The target was a Mur ligase C-terminal domain-containing protein from unclassified Gemmatimonadota.

Target sequence, possibly a single domain: MPGRFDVRGRWIFDVAHNPDGARVLADTLREFDPPHPRRALVGVLGDKDYLGMIDCLTPAVDSFVFTLPDTAPERRRWDLGRLERELGGGGLAVSHEFEPQFERALERVQYDAATVIVTGSFHTVGDALARLPGFAPVG

Starting nanobody, numbered sequentially along the chain: QVQLVESGGGLVQAEGSLRLSCLVSGDVSDIGMMGWYRQAPGKQREFVARITSGGSIKYADSVRGRFTISKDNSKKTLYLQMGSLQPEDTAVYYCRLVSWDDYWGQGTQVTVSS

Modelled complex:
């Protein structure tokens, strides 16, 4: 299972799903210093402290695409409408988009990106790896 | 009905301190975050600080190190301890609560004189 700072070309996959994990990821990104623009595809389960995660990761990335992993259980699904309200009023100064369709979000995050970070849950990393050419699990 | 009532504002000299309180009345389920925002005359409302249900805290750069957000769940009260106040902190301060709905208080005036 890919999991922790899994670097594959311009892609970085990390299954961080809480603020502590996001802090470690952000620290590792600063040390690794991958090229900008760094765009993060983030899908978090609704019962996590996802605002804390986003806040920890913000200093290390240039923009976010927030999405819904297809494999996440419905009862734990992230509410992007609520997230948009929570981030409104200047609560997140870094550029960000909300795209609930995972396949579209994966396309959007690649546009104009030198580095793509995929994080927020095991489901988000798994769904991305399954859809990217050359990264799908063998067998 | 859910209401947010701010108190603790007033006039204070530069380098002074104030503590704002925001009492939540009514029943609110599934609170995602509470926060403070402020609006100076002629400016747009701006973010000051938030605390999430999971306890994560964020401050705006302009107040970090001087202000402290906290909450007391038993009293249903959000606090903002403001220290080292400067004239540019003069604003109406608003409490905000985000759950399924977005709630705002009426605001409390903070005026910092030089």
């Amino acid at each position: 299972m890919p999991g922790r700072f899994d670097v594959r070309g311009r892609w970085i996959f990390d299954v961080a799903h809480n603020p502590d994990g996001a802090r470690v990821l952000a620290d590792t990104l600063r040390e690794f210093d991958p090229p900008h623009p760094r765009r993060a595809l983030v899908g978090v389960l609704g019962d996590k402290d996802y605002l804390g995660m986003i806040d920890c990761l913000t200093p290390a990335v240039d923009s976010f695409v927030f999405t819904l992993p297809d494999t996440a259980p419905e009862r734990r699904r992230w509410d992007l409408g609520r997230l948009e309200r929570e981030l409104g009023g200047g609560g997140l100064a870094v550029s960000h988009e909300f795209e609930p369709q995972f396949e579209r979000a994966l396309e959007r995050v690649q546009y104009d990106a030198a580095t793509v970070i995929v994080t927020g849950s095991f489901h988000t990393v798994g769904d991305a790896l399954a859809r990217l050419p050359g990264f799908a699990p063998v067998g | 009905q859910v209401q947010l009532v701010e108190s603790g504002g007033g006039l204070v000299q530069a380098e002074g301190s104030l503590r704002l309180s925001c009492l939540v009345s009514g029943d609110v389920s599934d609170i995602g975050m509470m926060g403070w925002y402020r609006q100076a005359p002629g400016k747009q409302r701006e973010f000051v600080a938030r605390i999430t249900s999971g306890g994560s805290i964020k401050y705006a750069d302009s107040v970090r190190g001087r202000f402290t957000i906290s909450k007391d769940n038993s009293k249903k009260t959000l606090y903002l301890q403001m220290g080292s106040l400067q004239p540019e902190d003069t604003a109406v301060y608003y409490c905000r609560l985000v759950s399924w709905d977005d709630y705002w208080g009426q605001g409390t005036q903070v005026t910092v004189s030089s």

All structures and outcomes described here were computed, and none was tested by experiment.

## Step 1: R50P/D102N

The binder's R50, in CDR2, formed a salt bridge with target D55 and a hydrogen bond to the backbone of target G91, while D102, in CDR3, only grazed target R85. Carrying R50P/D102N, the complex was predicted to be far less stable than the starting one. The variant could not be placed reliably on the target. Proline can make neither of the arginine's bonds and may distort the strand, although the two changes were not separated.

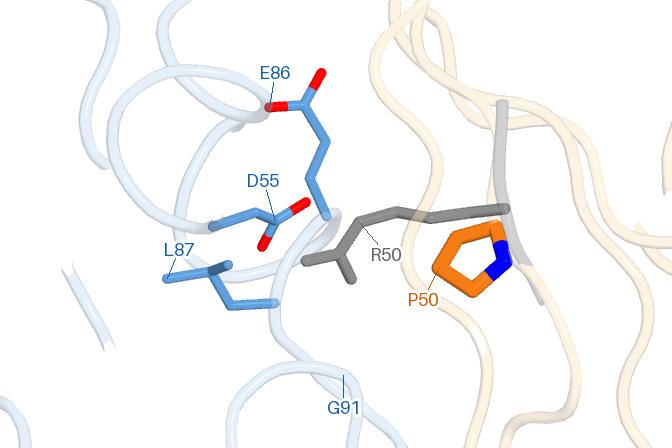
R50P laid onto the earlier design's pose near target D55, E86, L87 and G91, with the old side chain gray, the new one orange and target residues blue. Throughout, dashed lines are the polar contacts of just the one model drawn; the text goes by what most predictions agree on, which may be fewer bonds.

## Step 2: W100F

In CDR3, W100 hydrogen-bonded through its backbone to target R85. With W100F, predicted recognition of the target improved, and the variant became the current lead. F100 kept the same bond, which suggested that the large indole was dispensable, but the contacts did not explain the gain.

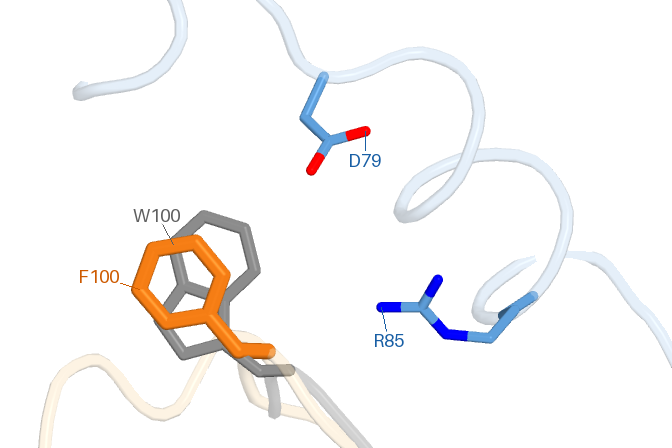
W100F beside target D79 and R85.

## Step 3: S99N

The neighbouring S99 made a backbone hydrogen bond to target R82. Adding S99N was expected to make binding no different, so serine was retained. The backbone of N99 bonded to target R85 instead, apparently an even exchange.

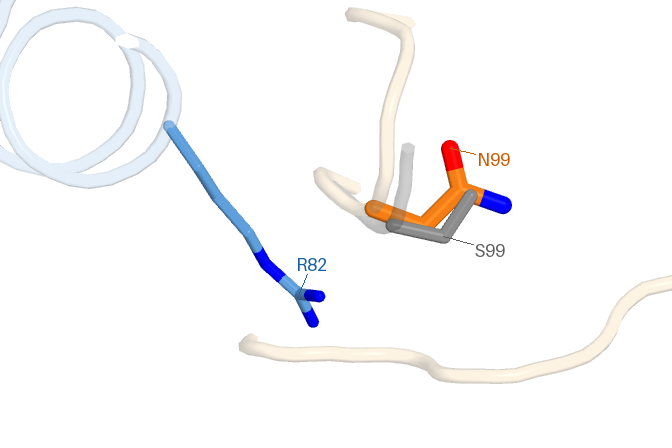
S99N beside target R82.

## Step 4: M33Y/S99Q

M33, in CDR1, rested against target L51 and E86, and S99 had its backbone bond to target R82. The modelled complex carrying M33Y/S99Q appeared far less stable than the current lead. No dependable binding orientation emerged. A rigid tyrosine may not have fitted where the flexible methionine lay, but glutamine could also have contributed.

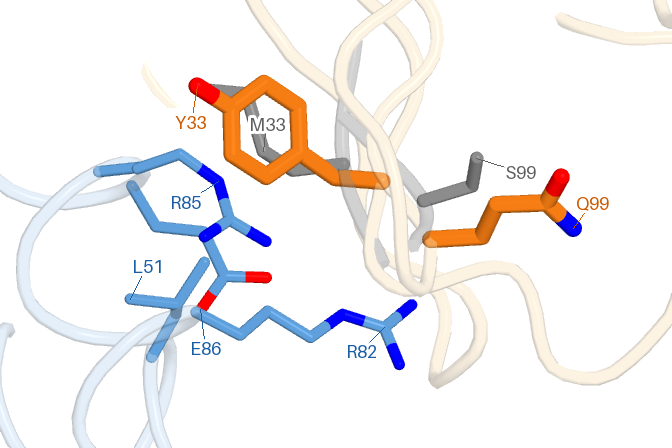
M33Y/S99Q among target L51, R82, R85 and E86.

## Step 5: G54Y

G54, in CDR2, made only glancing contact with target D49. Once G54Y was made, predicted recognition improved, and the change entered the current lead. Y54 hydrogen-bonded to the backbone of target D47 and lay against K48 and D49. Tyrosine probably suited this loop because it offered both a broad surface and hydrogen bonding without adding charge.

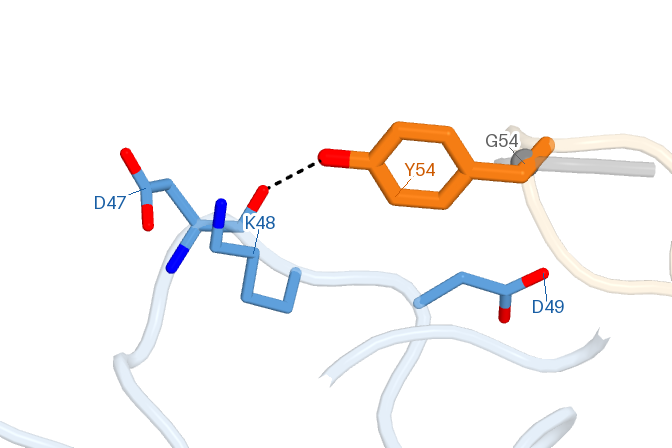
G54Y beside target D47, K48 and D49.

## Step 6: I31M/F100P

I31, in CDR1, brushed target R82, and F100 now only skimmed target R82 and R85. Adding I31M/F100P was predicted to tighten binding, and both changes were carried forward. M31 had no persistent target contact, whereas P100 sat against R82 and bonded through its backbone to R85. Backbone bonds to R82 were lost from the binder's D30 and S99, and one was gained from V98. Proline may have held CDR3 in a favorable shape, though neither change was tested alone.

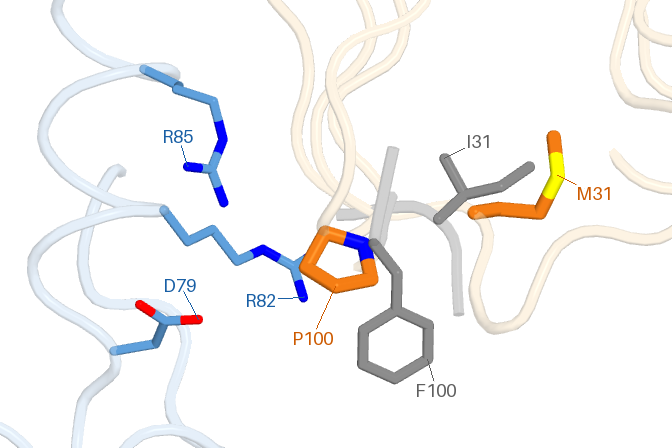
I31M/F100P near target D79, R82 and R85.

## Step 7: Y54G

The binder's Y54 bonded to the backbone of target D47 and covered K48 and D49. Carrying Y54G, the complex was predicted to be less stable than the current lead, so tyrosine stayed. Glycine again scarcely reached D49, supporting the inference that the tyrosine's contacts mattered in this background too.

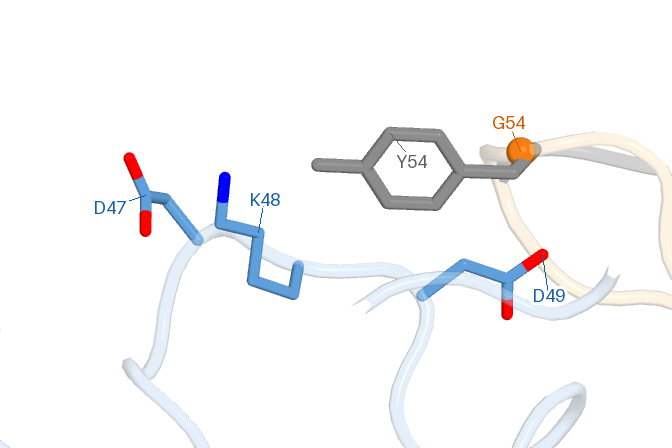
Y54G beside target D47, K48 and D49.

## Step 8: V98Y

V98, in CDR3, leaned on target E86 and made a backbone hydrogen bond to target R82. With V98Y, predicted recognition deteriorated sharply, and the change was dropped. The binder's position on the target became uncertain. Valine probably occupied a space against the helix too small for an aromatic ring.

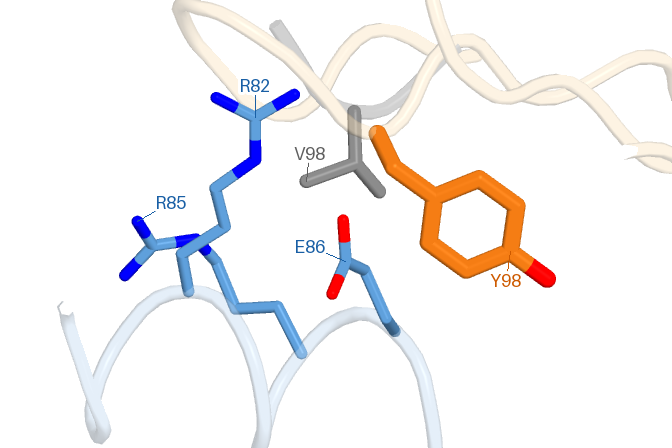
V98Y laid onto the earlier design's pose near target R82, R85 and E86.

## Step 9: M33D

The binder's M33 lay against target L51 and E86. Adding M33D was expected to make binding much weaker, and methionine was kept. D33 still touched L51 and formed a salt bridge with target R82, but it placed a negative charge close to E86. Meanwhile, R82 lost its salt bridge with the binder's D30 and its contact with P100. The new ion pair thus seemed merely to replace an existing one, at the cost of repulsion and nonpolar surface.

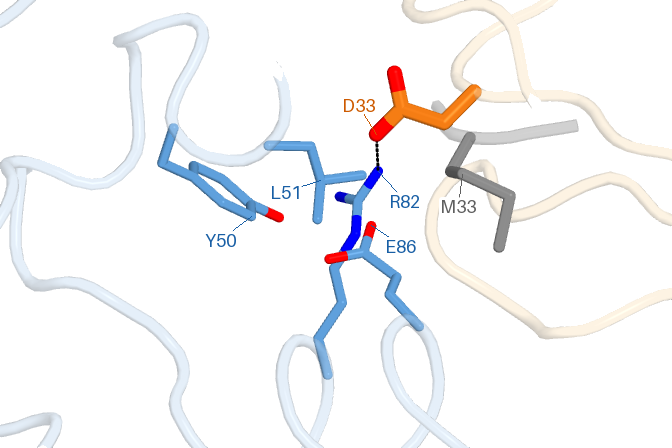
M33D among target Y50, L51, R82 and E86.

## Step 10: V98R

The binder's V98 contacted target E86 and bonded through its backbone to R82. The modelled complex carrying V98R appeared far less stable than the current lead, which remained in place. No trustworthy arrangement of the two chains was obtained. Although arginine might have paired with E86, it would also have been near target R82 and R85. Excess bulk was the simplest explanation covering both arginine and tyrosine here.

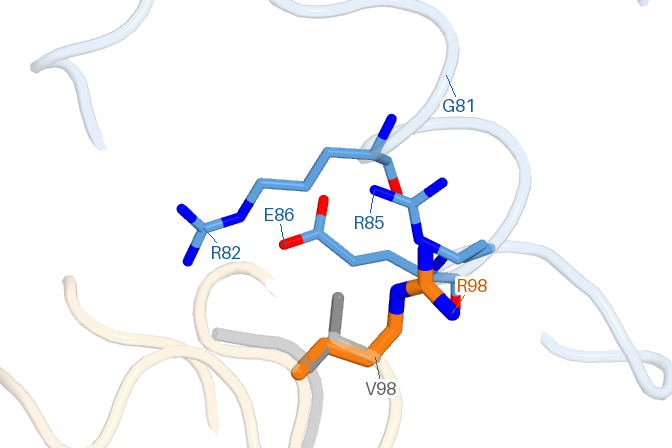
V98R laid onto the earlier design's pose near target G81, R82, R85 and E86.

## Step 11: T52P

T52, in CDR2, hydrogen-bonded to target D49 and nestled against L51. After T52P, predicted recognition deteriorated greatly, and threonine was retained. P52 made no lasting target contact. The binder's S56 gained a backbone bond to D49, but M33 lost contact with L51 and P100 with R82. Proline lacks threonine's hydroxyl, and the more distant losses suggested that it also disturbed how the binder was seated.

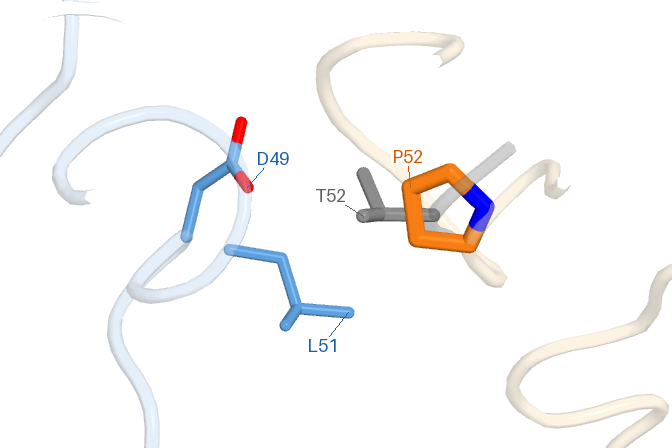
T52P beside target D49 and L51.

## Step 12: Y54D/S56N

In CDR2, Y54 engaged target D47, K48 and D49, while S56 hydrogen-bonded to D49. Adding Y54D/S56N was predicted to weaken binding severely, and neither change was kept. The variant had no well-defined placement. Aspartate removed the ring and brought negative charge toward two target aspartates, a plausible cause, although the share due to S56N was unknown.

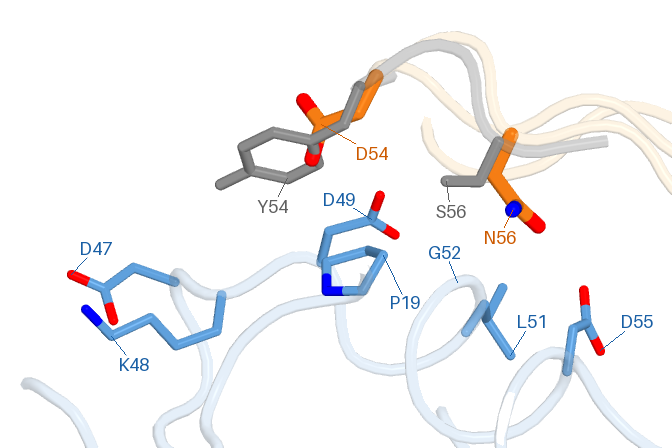
Y54D/S56N with target P19, D47, K48, D49, L51, G52 and D55.

## Step 13: Y54L/K58R

Y54 spanned target D47 to D49, and K58, also in CDR2, lay against target D55. Carrying Y54L/K58R, the complex was computed to be less stable than the current lead, and the pair was set aside. L54 touched only D49, while R58 kept the D55 contact and added a hydrogen bond to the backbone of target G91. That bond may not have compensated for the tyrosine's lost contacts, but the two effects were not isolated.

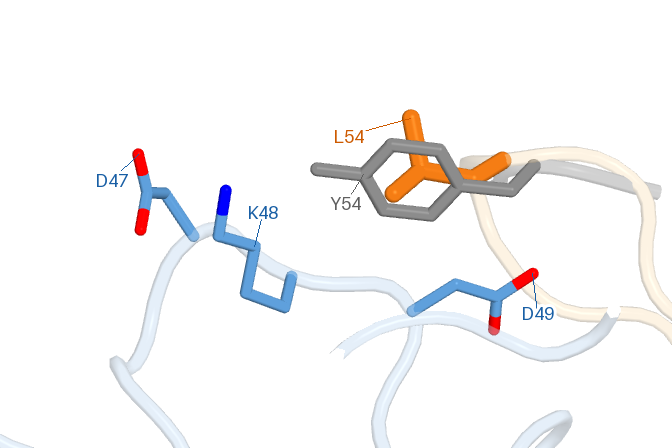
Y54L beside target D47, K48 and D49.

## Step 14: R96K

R96, in CDR3, hydrogen-bonded to the backbone of target R85. With R96K, predicted recognition continued essentially unaltered, and arginine stayed. K96 bonded to the backbones of target R85 and G88, the binder's Y37 also bonded to the G88 backbone, and V98 gained contact with R85. Either basic side chain seemed able to serve the carbonyls at this helix end, and the extra contacts brought no evident benefit.

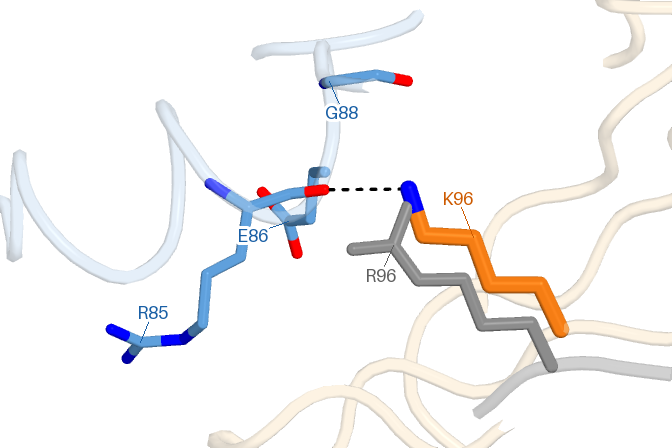
R96K beside target R85, E86 and G88.

## Step 15: M33H

The binder's M33 was in contact with target L51 and E86. Adding M33H was expected to make binding far weaker, so it was not adopted. H33 touched both residues, and the binder's R50 gained contact with L51, yet target R82 lost its D30 salt bridge and its P100 contact, as with M33D. Together with the tyrosine variant, this suggested that the site needed methionine's pliable, nonpolar chain, and that touching the same neighbours was insufficient.

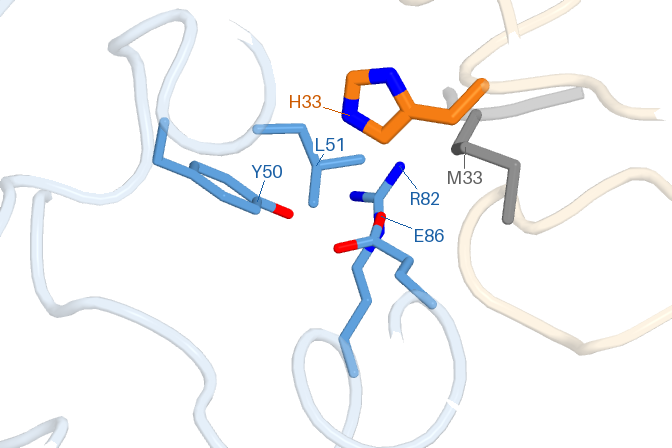
M33H among target Y50, L51, R82 and E86.

## Step 16: Y54D/D102N

Y54 lay along target D47 to D49, and the binder's D102 by now rested against target R85. The modelled complex carrying Y54D/D102N appeared far less stable than the current lead, and both changes were discarded. Its geometry could not be predicted with confidence. Aspartate at 54 again faced an acidic loop, while asparagine at 102 removed a charge complementary to R85. Neither had been tried alone, so either could have been responsible.

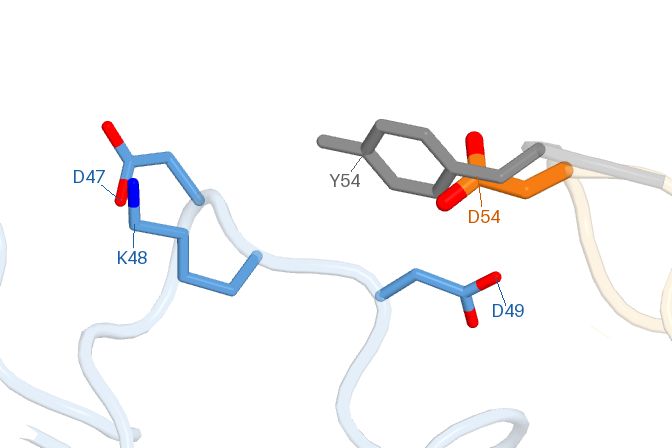
Y54D beside target D47, K48 and D49.

## Step 17: S56N/K58G

The binder's S56 hydrogen-bonded to target D49, and K58 lay against target D55. With S56N/K58G, predicted recognition deteriorated, leaving the current lead unchanged. N56 preserved the D49 bond and added contact with target G52, but G58 hardly reached D55, and P100 lost contact with target R82. Removing the lysine from beside an acidic residue was a likely cost, though asparagine could not be cleared.

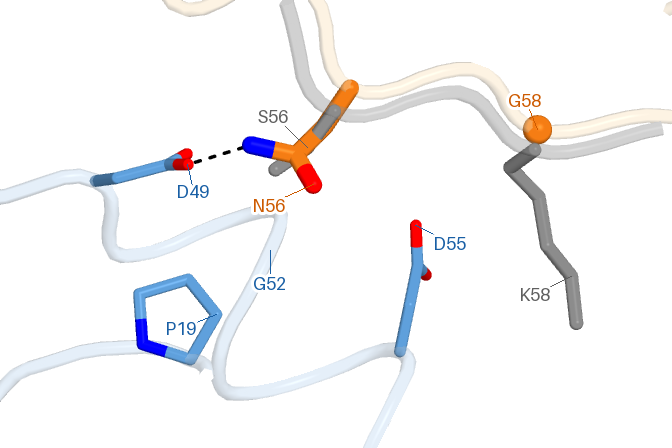
S56N/K58G near target P19, D49, G52 and D55.

## Step 18: S56D

The binder's S56 had its hydrogen bond to target D49. Adding S56D was predicted to make binding much weaker, and serine was retained. No convincing bound arrangement was found. Serine and asparagine can both donate a hydrogen bond to a carboxylate, whereas aspartate would probably have repelled it.

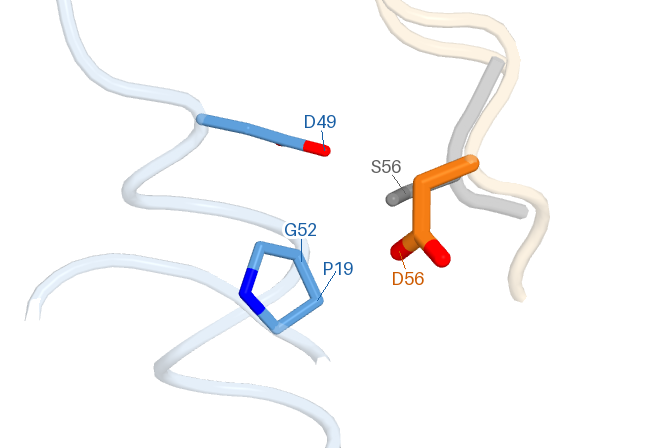
S56D near target P19, D49 and G52.

## What the target wanted from a binder

The best design was the lead established in step 6, which differed from the start by I31M/G54Y/W100P. Its interface was modelled with confidence, and it was predicted to bind far better than the starting nanobody.

Final sequence: QVQLVESGGGLVQAEGSLRLSCLVSGDVSDMGMMGWYRQAPGKQREFVARITSYGSIKYADSVRGRFTISKDNSKKTLYLQMGSLQPEDTAVYYCRLVSPDDYWGQGTQVTVSS

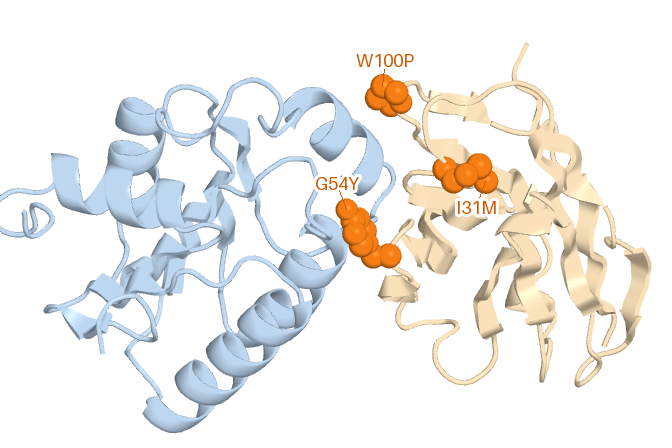
The whole final complex, with the target pale blue, the binder pale orange and side chains that differ from the start shown as orange spheres.

Against the acidic patch of target D47, D49 and D55, the predictions favored a CDR2 with tyrosine at 54, small hydrogen-bond donors at 52 and 56, and basic residues at 50 and 58. Against target L51 and E86, they favored flexible, nonpolar methionine at binder position 33, with compact valine at 98 also meeting E86.

Target R82 and R85 were held by the binder's D30 salt bridge, by backbone bonds from V98 and P100, and by contact with P100 and D102. Position 96 accepted arginine or lysine, and 99 accepted serine or asparagine. Framework F47, never varied, lay along the target's G89 to G91 loop.

The predictions argued against negative charge at binder position 56 and probably 54, charged or ring-bearing replacements at 33, and bulk at 98. Proline was part of a predicted gain at 100 but was disfavored at 52 and probably 50, where it removed side chains that bonded directly to the target.